# Fitting an antibody to the helical surface of a RovC-like domain

A protein surface that mixes exposed hydrocarbon with charged and polar groups poses a chemical problem: a binder must cover the oily patches without stripping water from polar atoms that it cannot partner. Here that surface is a largely helical site on the T6SS transcription factor RovC-like DNA binding domain-containing protein from Mesorhizobium, and the binder is an antibody Fv. All structures and binding outcomes below are computed predictions, and none comes from an experiment.

Target sequence: MEDRLLQPAVVDEVPWAESLTAYDNEHFRIYLRLIDACADNAGEEEMAQAILGIDPAQEPARARKAVRSHLARAHWLVTSGYKELFSLKKTKRRRLL

Starting design: VH: EVHLVESGGALVKPGGSLKLSCAASGFNIEEGRLSWVRQTPDKRLEWVATIIYVLELIYYPDSVKGQFTISRDNAKNTLYLQMSSLKSEDTAMYYCSIEDVDDDDYWGQGTSVTVSS VL: DVLMTQTPLSLPVSLGDQASISCKSSQSLSRPYRPDYLEWYLQKPGQSPKLLVYKASNRASGVPDRFSGSGSGTDFTLKISRVEAEDLGTYYCFQLSHTSYAFGGGTKLEIK

The predicted pose of the binder on its target:
Amino acid sequence: MEDRLLQPAVVDEVPWAESLTAYDNEHFRIYLRLIDACADNAGEEEMAQAILGIDPAQEPARARKAVRSHLARAHWLVTSGYKELFSLKKTKRRRLL
Amino acid sequence: EVHLVESGGALVKPGGSLKLSCAASGFNIEEGRLSWVRQTPDKRLEWVATIIYVLELIYYPDSVKGQFTISRDNAKNTLYLQMSSLKSEDTAMYYCSIEDVDDDDYWGQGTSVTVSS
Amino acid sequence: DVLMTQTPLSLPVSLGDQASISCKSSQSLSRPYRPDYLEWYLQKPGQSPKLLVYKASNRASGVPDRFSGSGSGTDFTLKISRVEAEDLGTYYCFQLSHTSYAFGGGTKLEIK
Repeated sequence: MEDRLLQPAVVDEVPWAESLTAYDNEHFRIYLRLIDACADNAGEEEMAQAILGIDPAQEPARARKAVRSHLARAHWLVTSGYKELFSLKKTKRRRLL
Repeated sequence: EVHLVESGGALVKPGGSLKLSCAASGFNIEEGRLSWVRQTPDKRLEWVATIIYVLELIYYPDSVKGQFTISRDNAKNTLYLQMSSLKSEDTAMYYCSIEDVDDDDYWGQGTSVTVSS
Repeated sequence: DVLMTQTPLSLPVSLGDQASISCKSSQSLSRPYRPDYLEWYLQKPGQSPKLLVYKASNRASGVPDRFSGSGSGTDFTLKISRVEAEDLGTYYCFQLSHTSYAFGGGTKLEIK
């Protein structure tokens, strides 16, 4: 942890599922930071650098892909995915068999 | 059964302040996406604030940012809209609305705000 | 900001007609791997708005199947296959794909 705050490694393309994934649980703060930055009219390069830790000058295609992928997932979280947080609390597992 | 009741609308002078309430019953306001939406006299609808409690997110359109504040009291199951520096263009019927986790929506009947000299 | 433009502003119909209402956004509502977050509301006279369609094409609970939403990107349509008296009122589209949420200007569905 020598040069950075703890933050999880980011992939170029967020794993997509219709429900919350393990990746989502590990990257929740990144999604919320992206939503806040987008609400403040931040650009993709600014979000890539400041939030994802990808230098857009050195890796422009990666920065664009990763920002768009994570932002799409973040928007899904604030419109749909957040609802699963209540479903997980309400659902009691039934034993099968 | 879900019911939303807005209150606190009044006639106020320009520059004034007003706090609107939305009391919810049959629904826990900690769940879902809660919003204030206003309808101006020309029947246009304008979104003015949203809170998603579980995500600790609050956001506003630029037109009211810094002027309106959405808040809640979970113990009273009540949503609030604090409005300041009111202008004639803030004259509208103010609705609270909720989208619950089952994708159902609920709206109150509205409370009327008039900003006039 | 995202501008939502509805056409027509007024749509006179006879009962039993098919009706079609357009909503166009100034920016694409599409992003990879997620639905277009476009909703349709009906406000009947003297009532508050009520959700008809969410995610562009999903009917809300209790909404008759004569209502259908379609479209993607910048162009969206609400169709009513056979207009009934209870369908009269003003229809609004609403986008929540961008954090600056916005309504369309409304389309009044009324009897000829």

Heavy and light chain residues carry the prefixes H: and L:, and target residues carry none. Numbering is sequential along each chain, not by an antibody scheme. Each round mutates the parent, the best design so far, and is judged against it.

## The heavy chain around Y82

Round 1 makes H:L55Y, replacing a CDR-H2 leucine that lies against F28, V78 and Y82. Predicted binding is reduced, and the leucine stays. The variant has no reliable docked structure, so any explanation is an inference, but a rigid ring with a hydroxyl may fit this nonpolar patch poorly.

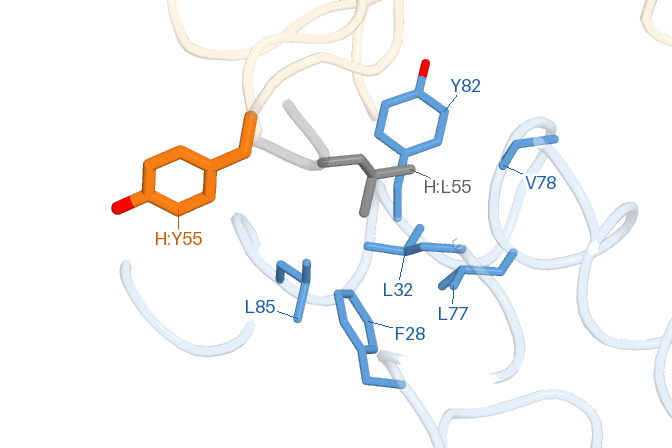
H:L55Y laid onto the parent's pose, with the old side chain in gray, the new one in orange, and target residues including F28, V78 and Y82 in blue. The close-ups each come from a single predicted structure, whose polar contacts are dashed; the text counts only contacts that most of the models share.

Round 2 pairs H:E31A with H:I52V. The glutamate touches F86 and forms a salt bridge with K90, while the isoleucine meets V78 and Y82. The pair comes out behind in the prediction and is dropped. Its placement is uncertain; losing a charge pair, trimming nonpolar surface, or both could be responsible.

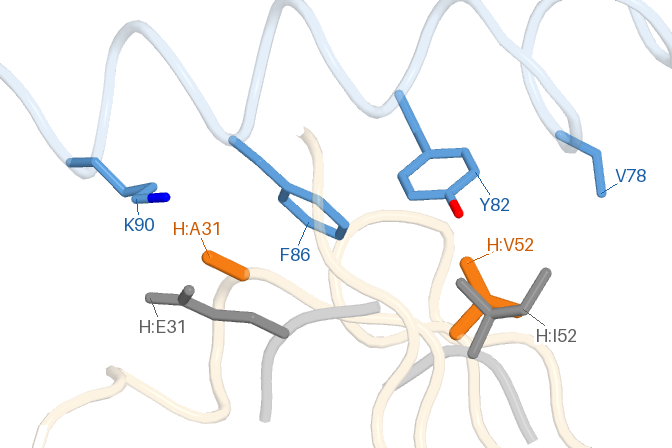
H:E31A and H:I52V, shown with V78, Y82, F86 and K90.

Round 3 returns to the leucine beside F28, V78 and Y82 with H:L55V. This mutation is expected to hurt and is not kept. No dependable complex emerges, but valine is shorter and branches nearer the backbone. Together with the tyrosine result, this suggests that the patch prefers leucine's reach and shape.

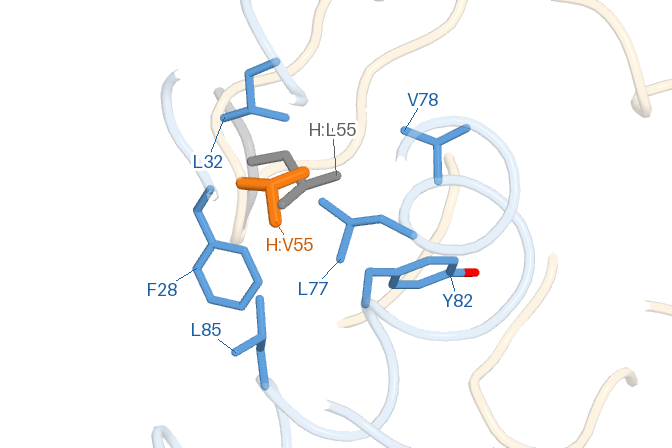
H:L55V among F28, L32, L77, V78, Y82 and L85.

## The light chain loops and their heavy chain neighbours

Round 4 combines L:Y33N and L:Y37D in CDR-L1. L:Y33 contacts and hydrogen-bonds to E13 and W16, the latter through backbone, while L:Y37 rests on W76 and T79 and hydrogen-bonds to T79 and S80. By the model, the variant is less likely to bind, so the parent stands. It cannot be placed with confidence. Removing aromatic surface and putting a carboxylate against uncharged residues are both plausible costs.

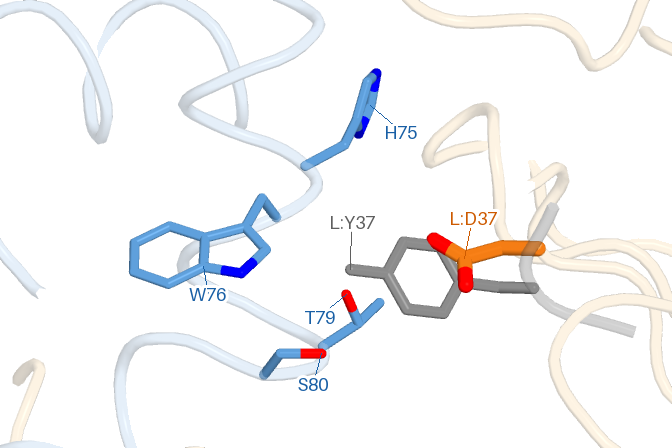
L:Y37D beside H75, W76, T79 and S80.

Round 5 introduces H:D102N, at a CDR-H3 position with no persistent target contact, and L:T99P, where a CDR-L3 threonine touches I35 and A39. Predicted binding is greatly improved, and both mutations enter the parent.

The proline sits against C38, A39 and H75, while H:N102 still has no lasting partner. Elsewhere, H:Y59 reaches I35, H:R33 trades a backbone hydrogen bond for packing at Y82, and H:D62 approaches the similarly charged D40. L:Y33 loses its packing with E13, as does L:R34 with A72. Proline may stiffen the loop while offering a nonpolar ring, although removing the heavy chain charge could also contribute.

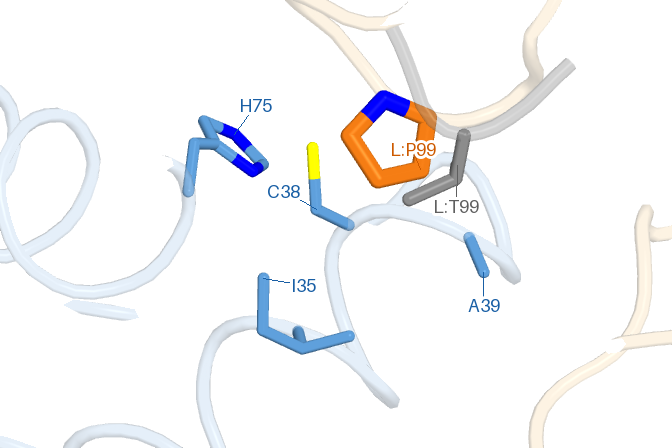
L:T99P with I35, C38, A39 and H75.

Round 6 tests H:V101T and L:Y33W. The valine lies against K83 and F86, and the tyrosine against W16. The variant comes out far behind in the prediction and is discarded. No trustworthy arrangement shows why: threonine puts a hydroxyl in place of a methyl, tryptophan needs more room, and either might disturb the fit.

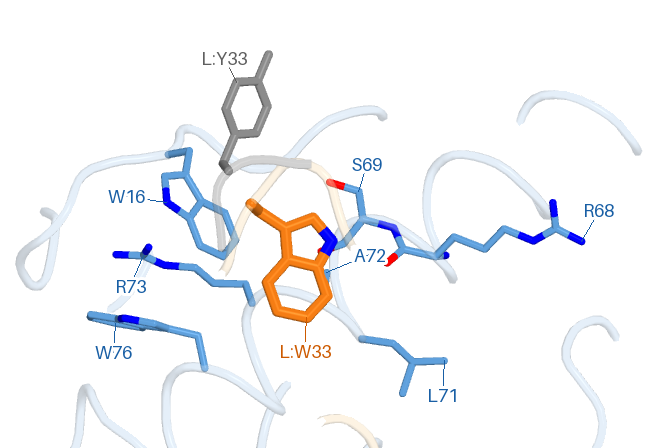
L:Y33W laid onto the parent's pose, near W16, A72, W76 and their neighbours.

Round 7 makes H:Y59D, where the tyrosine covers I35 and A39, and L:R34F, where the arginine leans on W16. Predicted binding is sharply reduced, and neither is kept. The docking is again unresolved. Aspartate would be a poor partner for those nonpolar residues, and phenylalanine may be too rigid to replace arginine, but the effects cannot be separated.

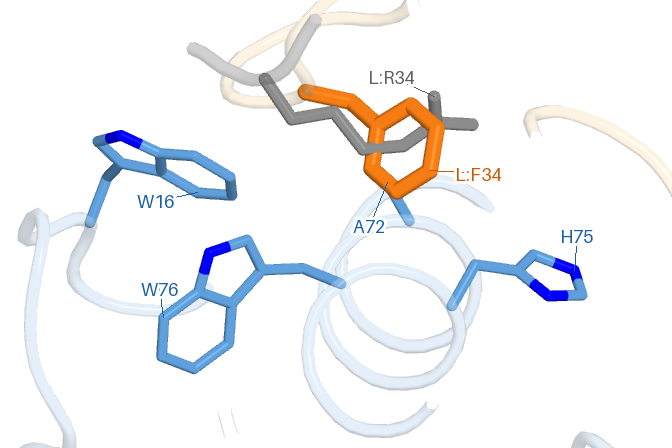
L:R34F near W16, A72, H75 and W76.

Round 8 changes that same arginine beside W16 on its own, with L:R34M. The mutation is expected to help and is carried forward. Methionine contacts A72, H75 and W76. Its flexible, uncharged chain can probably settle against this helix without the cost of partly burying a positive charge.

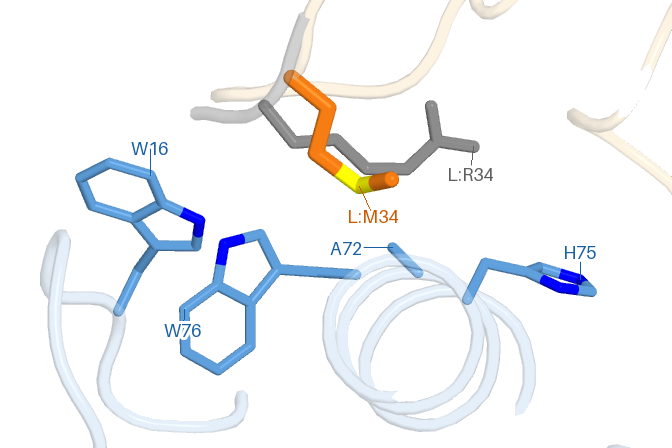
L:R34M near W16, A72, H75 and W76.

Round 9 joins L:R31H to L:Y33N. The arginine lies along A72 and H75, hydrogen-bonding to the latter, and the tyrosine touches W16. Predicted binding is essentially unchanged, so the parent is retained. Both new residues keep the same packing partners, the hydrogen bond disappears, and H:Y59 gains contact with A39. The tolerance of asparagine hints that L:Y37D was the costlier mutation in round 4, although the parent has since changed.

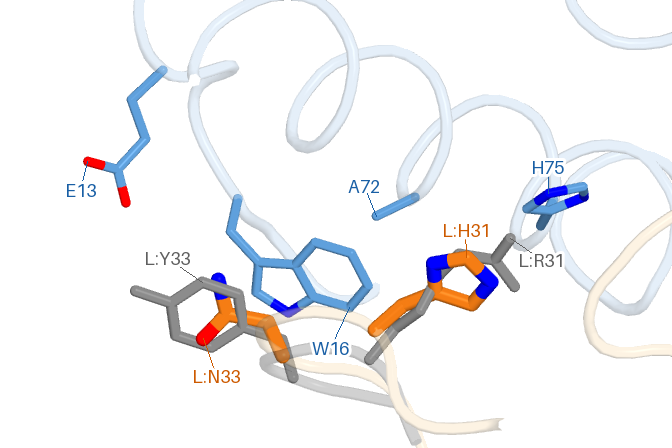
L:R31H and L:Y33N with E13, W16, A72 and H75.

## The hydrophobic patch and its rim

Round 10 applies H:R33V and H:L57I, at residues that touch Y82 and L32 respectively. The model finds this variant much less likely to bind, and it is set aside. There is no credible complex to inspect. Valine may fall short of Y82, or isoleucine's earlier branch may spoil the fit against L32.

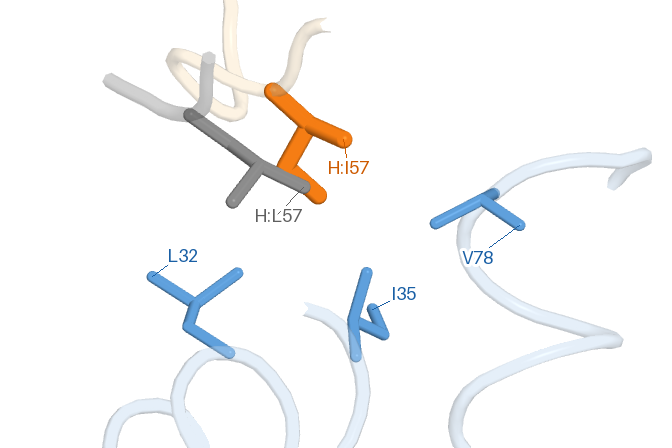
H:L57I beside L32, I35 and V78.

Round 11 makes H:V54Q and H:L55D. The valine nestles among Y82, L85 and F86, and the leucine now meets L32, L77 and Y82. These mutations are expected to hurt badly, and the parent remains. The prediction settles on no clear binding mode, probably because an amide and a carboxylate would have to shed water against a surface offering little polar compensation.

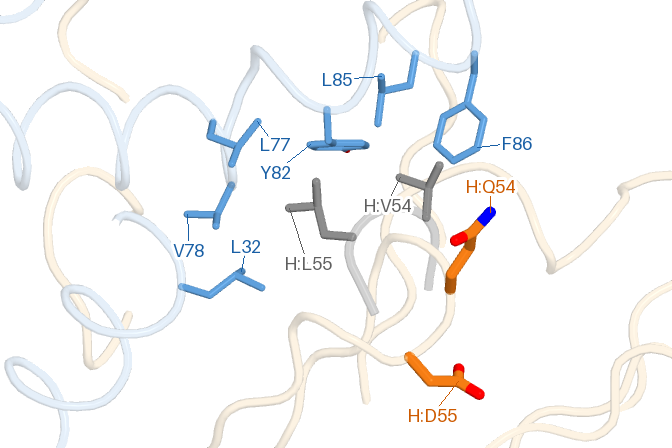
H:V54Q and H:L55D with L32, L77, V78, Y82, L85 and F86.

Round 12 introduces H:V101Q, where valine contacts K83 and F86, and L:Y33Q, where tyrosine contacts W16. The variant comes out about level in the prediction and is not adopted. H:Q101 keeps F86 but not K83, L:Q33 keeps W16, and H:L55 picks up F28. Since both positions accept a polar residue, the loss in round 6 may reflect tryptophan's bulk or the particular placement of threonine's hydroxyl.

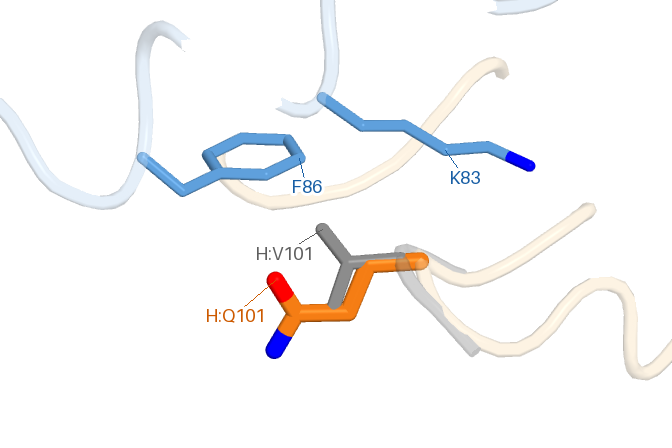
H:V101Q next to K83 and F86.

Round 13 couples H:L57V, at the leucine touching L32, with L:Y37F, at the tyrosine that rests on T79 and hydrogen-bonds to T79 and S80. Predicted binding is reduced, and both are dropped. Valine only grazes L32 and I35, while phenylalanine stays on T79 without the hydrogen bonds. H:K65 loses a salt bridge with D36 and takes over from H:D62 in bonding to the A39 backbone; H:D62 leaves D40, and H:L55 gains F28 and V78. Either the shorter chain or the missing hydroxyl could explain the setback.

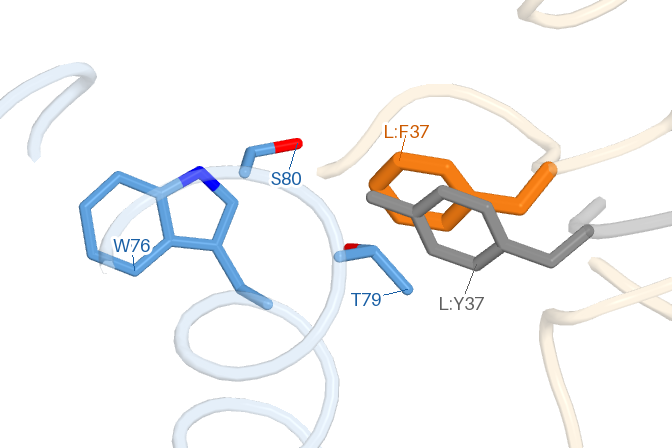
L:Y37F with W76, T79 and S80.

## Around H75 and A39

Round 14 pairs L:R31H with L:S100P. The arginine contacts A72 and H75, with a hydrogen bond to H75, and the serine hydrogen-bonds to the A39 backbone. The variant comes out ahead in the prediction and becomes the parent.

Histidine keeps A72 and H75, and proline lies against A39 and N41. Both hydrogen bonds are gone, as are the backbone bond between H:D62 and A39 and the contact of L:M34 with A72. Consecutive prolines may hold CDR-L3 in a suitable shape. That would fit the level result of round 9, which also included L:R31H, but neither mutation is tested alone.

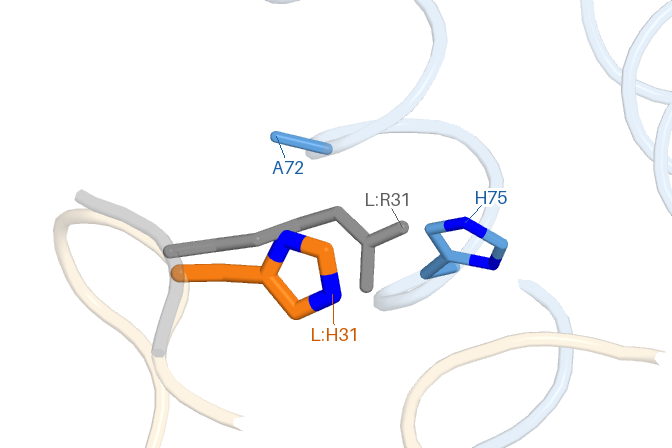
L:R31H beside A72 and H75.

Round 15 makes H:D100L, at an aspartate that only brushes Y82 and K83, and L:H31Y, at the histidine against A72 and H75. Predicted binding is about unchanged, and the parent is kept. Leucine scarcely reaches K83, tyrosine keeps both partners and hydrogen-bonds to H75, and H:D62 regains its backbone bond with A39. The contacts do not explain why these added bonds bring no gain.

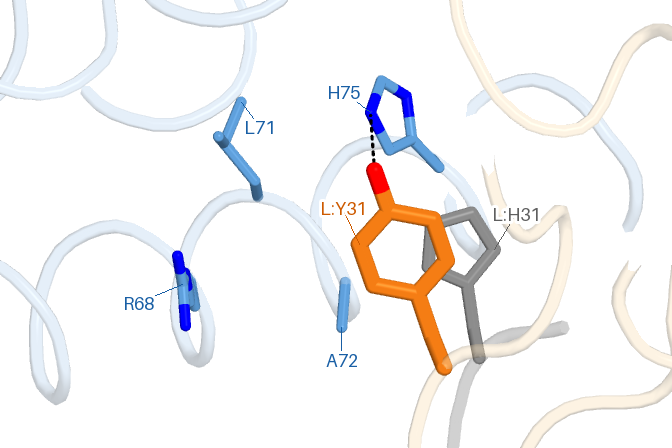
L:H31Y with R68, L71, A72 and H75.

## The interface as a whole

The best design is that of round 14, carrying H:D102N, L:R31H, L:R34M, L:T99P and L:S100P. It comes out far ahead of the start in the prediction, and its interface is modelled with moderate confidence.

Final design: VH: EVHLVESGGALVKPGGSLKLSCAASGFNIEEGRLSWVRQTPDKRLEWVATIIYVLELIYYPDSVKGQFTISRDNAKNTLYLQMSSLKSEDTAMYYCSIEDVNDDDYWGQGTSVTVSS VL: DVLMTQTPLSLPVSLGDQASISCKSSQSLSHPYMPDYLEWYLQKPGQSPKLLVYKASNRASGVPDRFSGSGSGTDFTLKISRVEAEDLGTYYCFQLSHPPYAFGGGTKLEIK

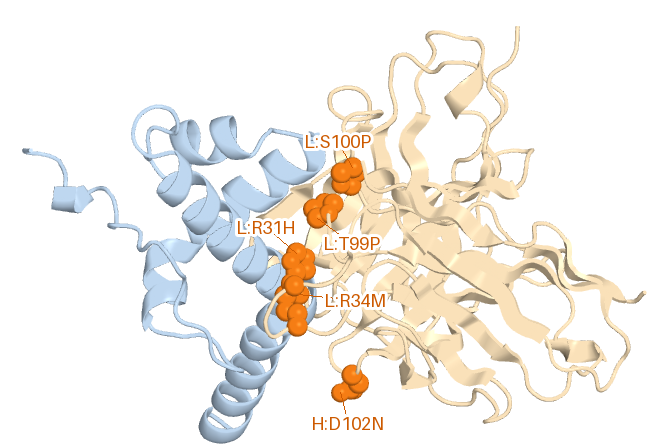
The final complex, with the target in pale blue, the binder in pale orange, and side chains that differ from the start as orange spheres.

The predictions favor aliphatic side chains at H:I52, H:V54, H:L55 and H:L57, covering L32, L77, V78, Y82, L85 and F86. The evidence is most direct for leucine at H:L55. Around this core, the favored design retains H:R33 against Y82, H:Y59 over I35 and A39, and the hydroxyl of L:Y37 at T79 and S80. Salt bridges join H:E99 and H:D103 to K83, and H:K65 to D36 and D40, though these binder residues are never mutated.

In the light chain, the predictions favor flexible, uncharged L:M34 beside W16, H75 and W76. They also favor designs with L:P99 and L:P100 against A39, although each proline arrives with a companion mutation. L:H31, L:Y33 and H:V101 appear to tolerate some variety. The changes to avoid, judging mostly from paired mutations, are shortening the aliphatic core or making it polar, replacing contacting tyrosines with aspartate, and introducing bulkier or more rigid side chains next to W16.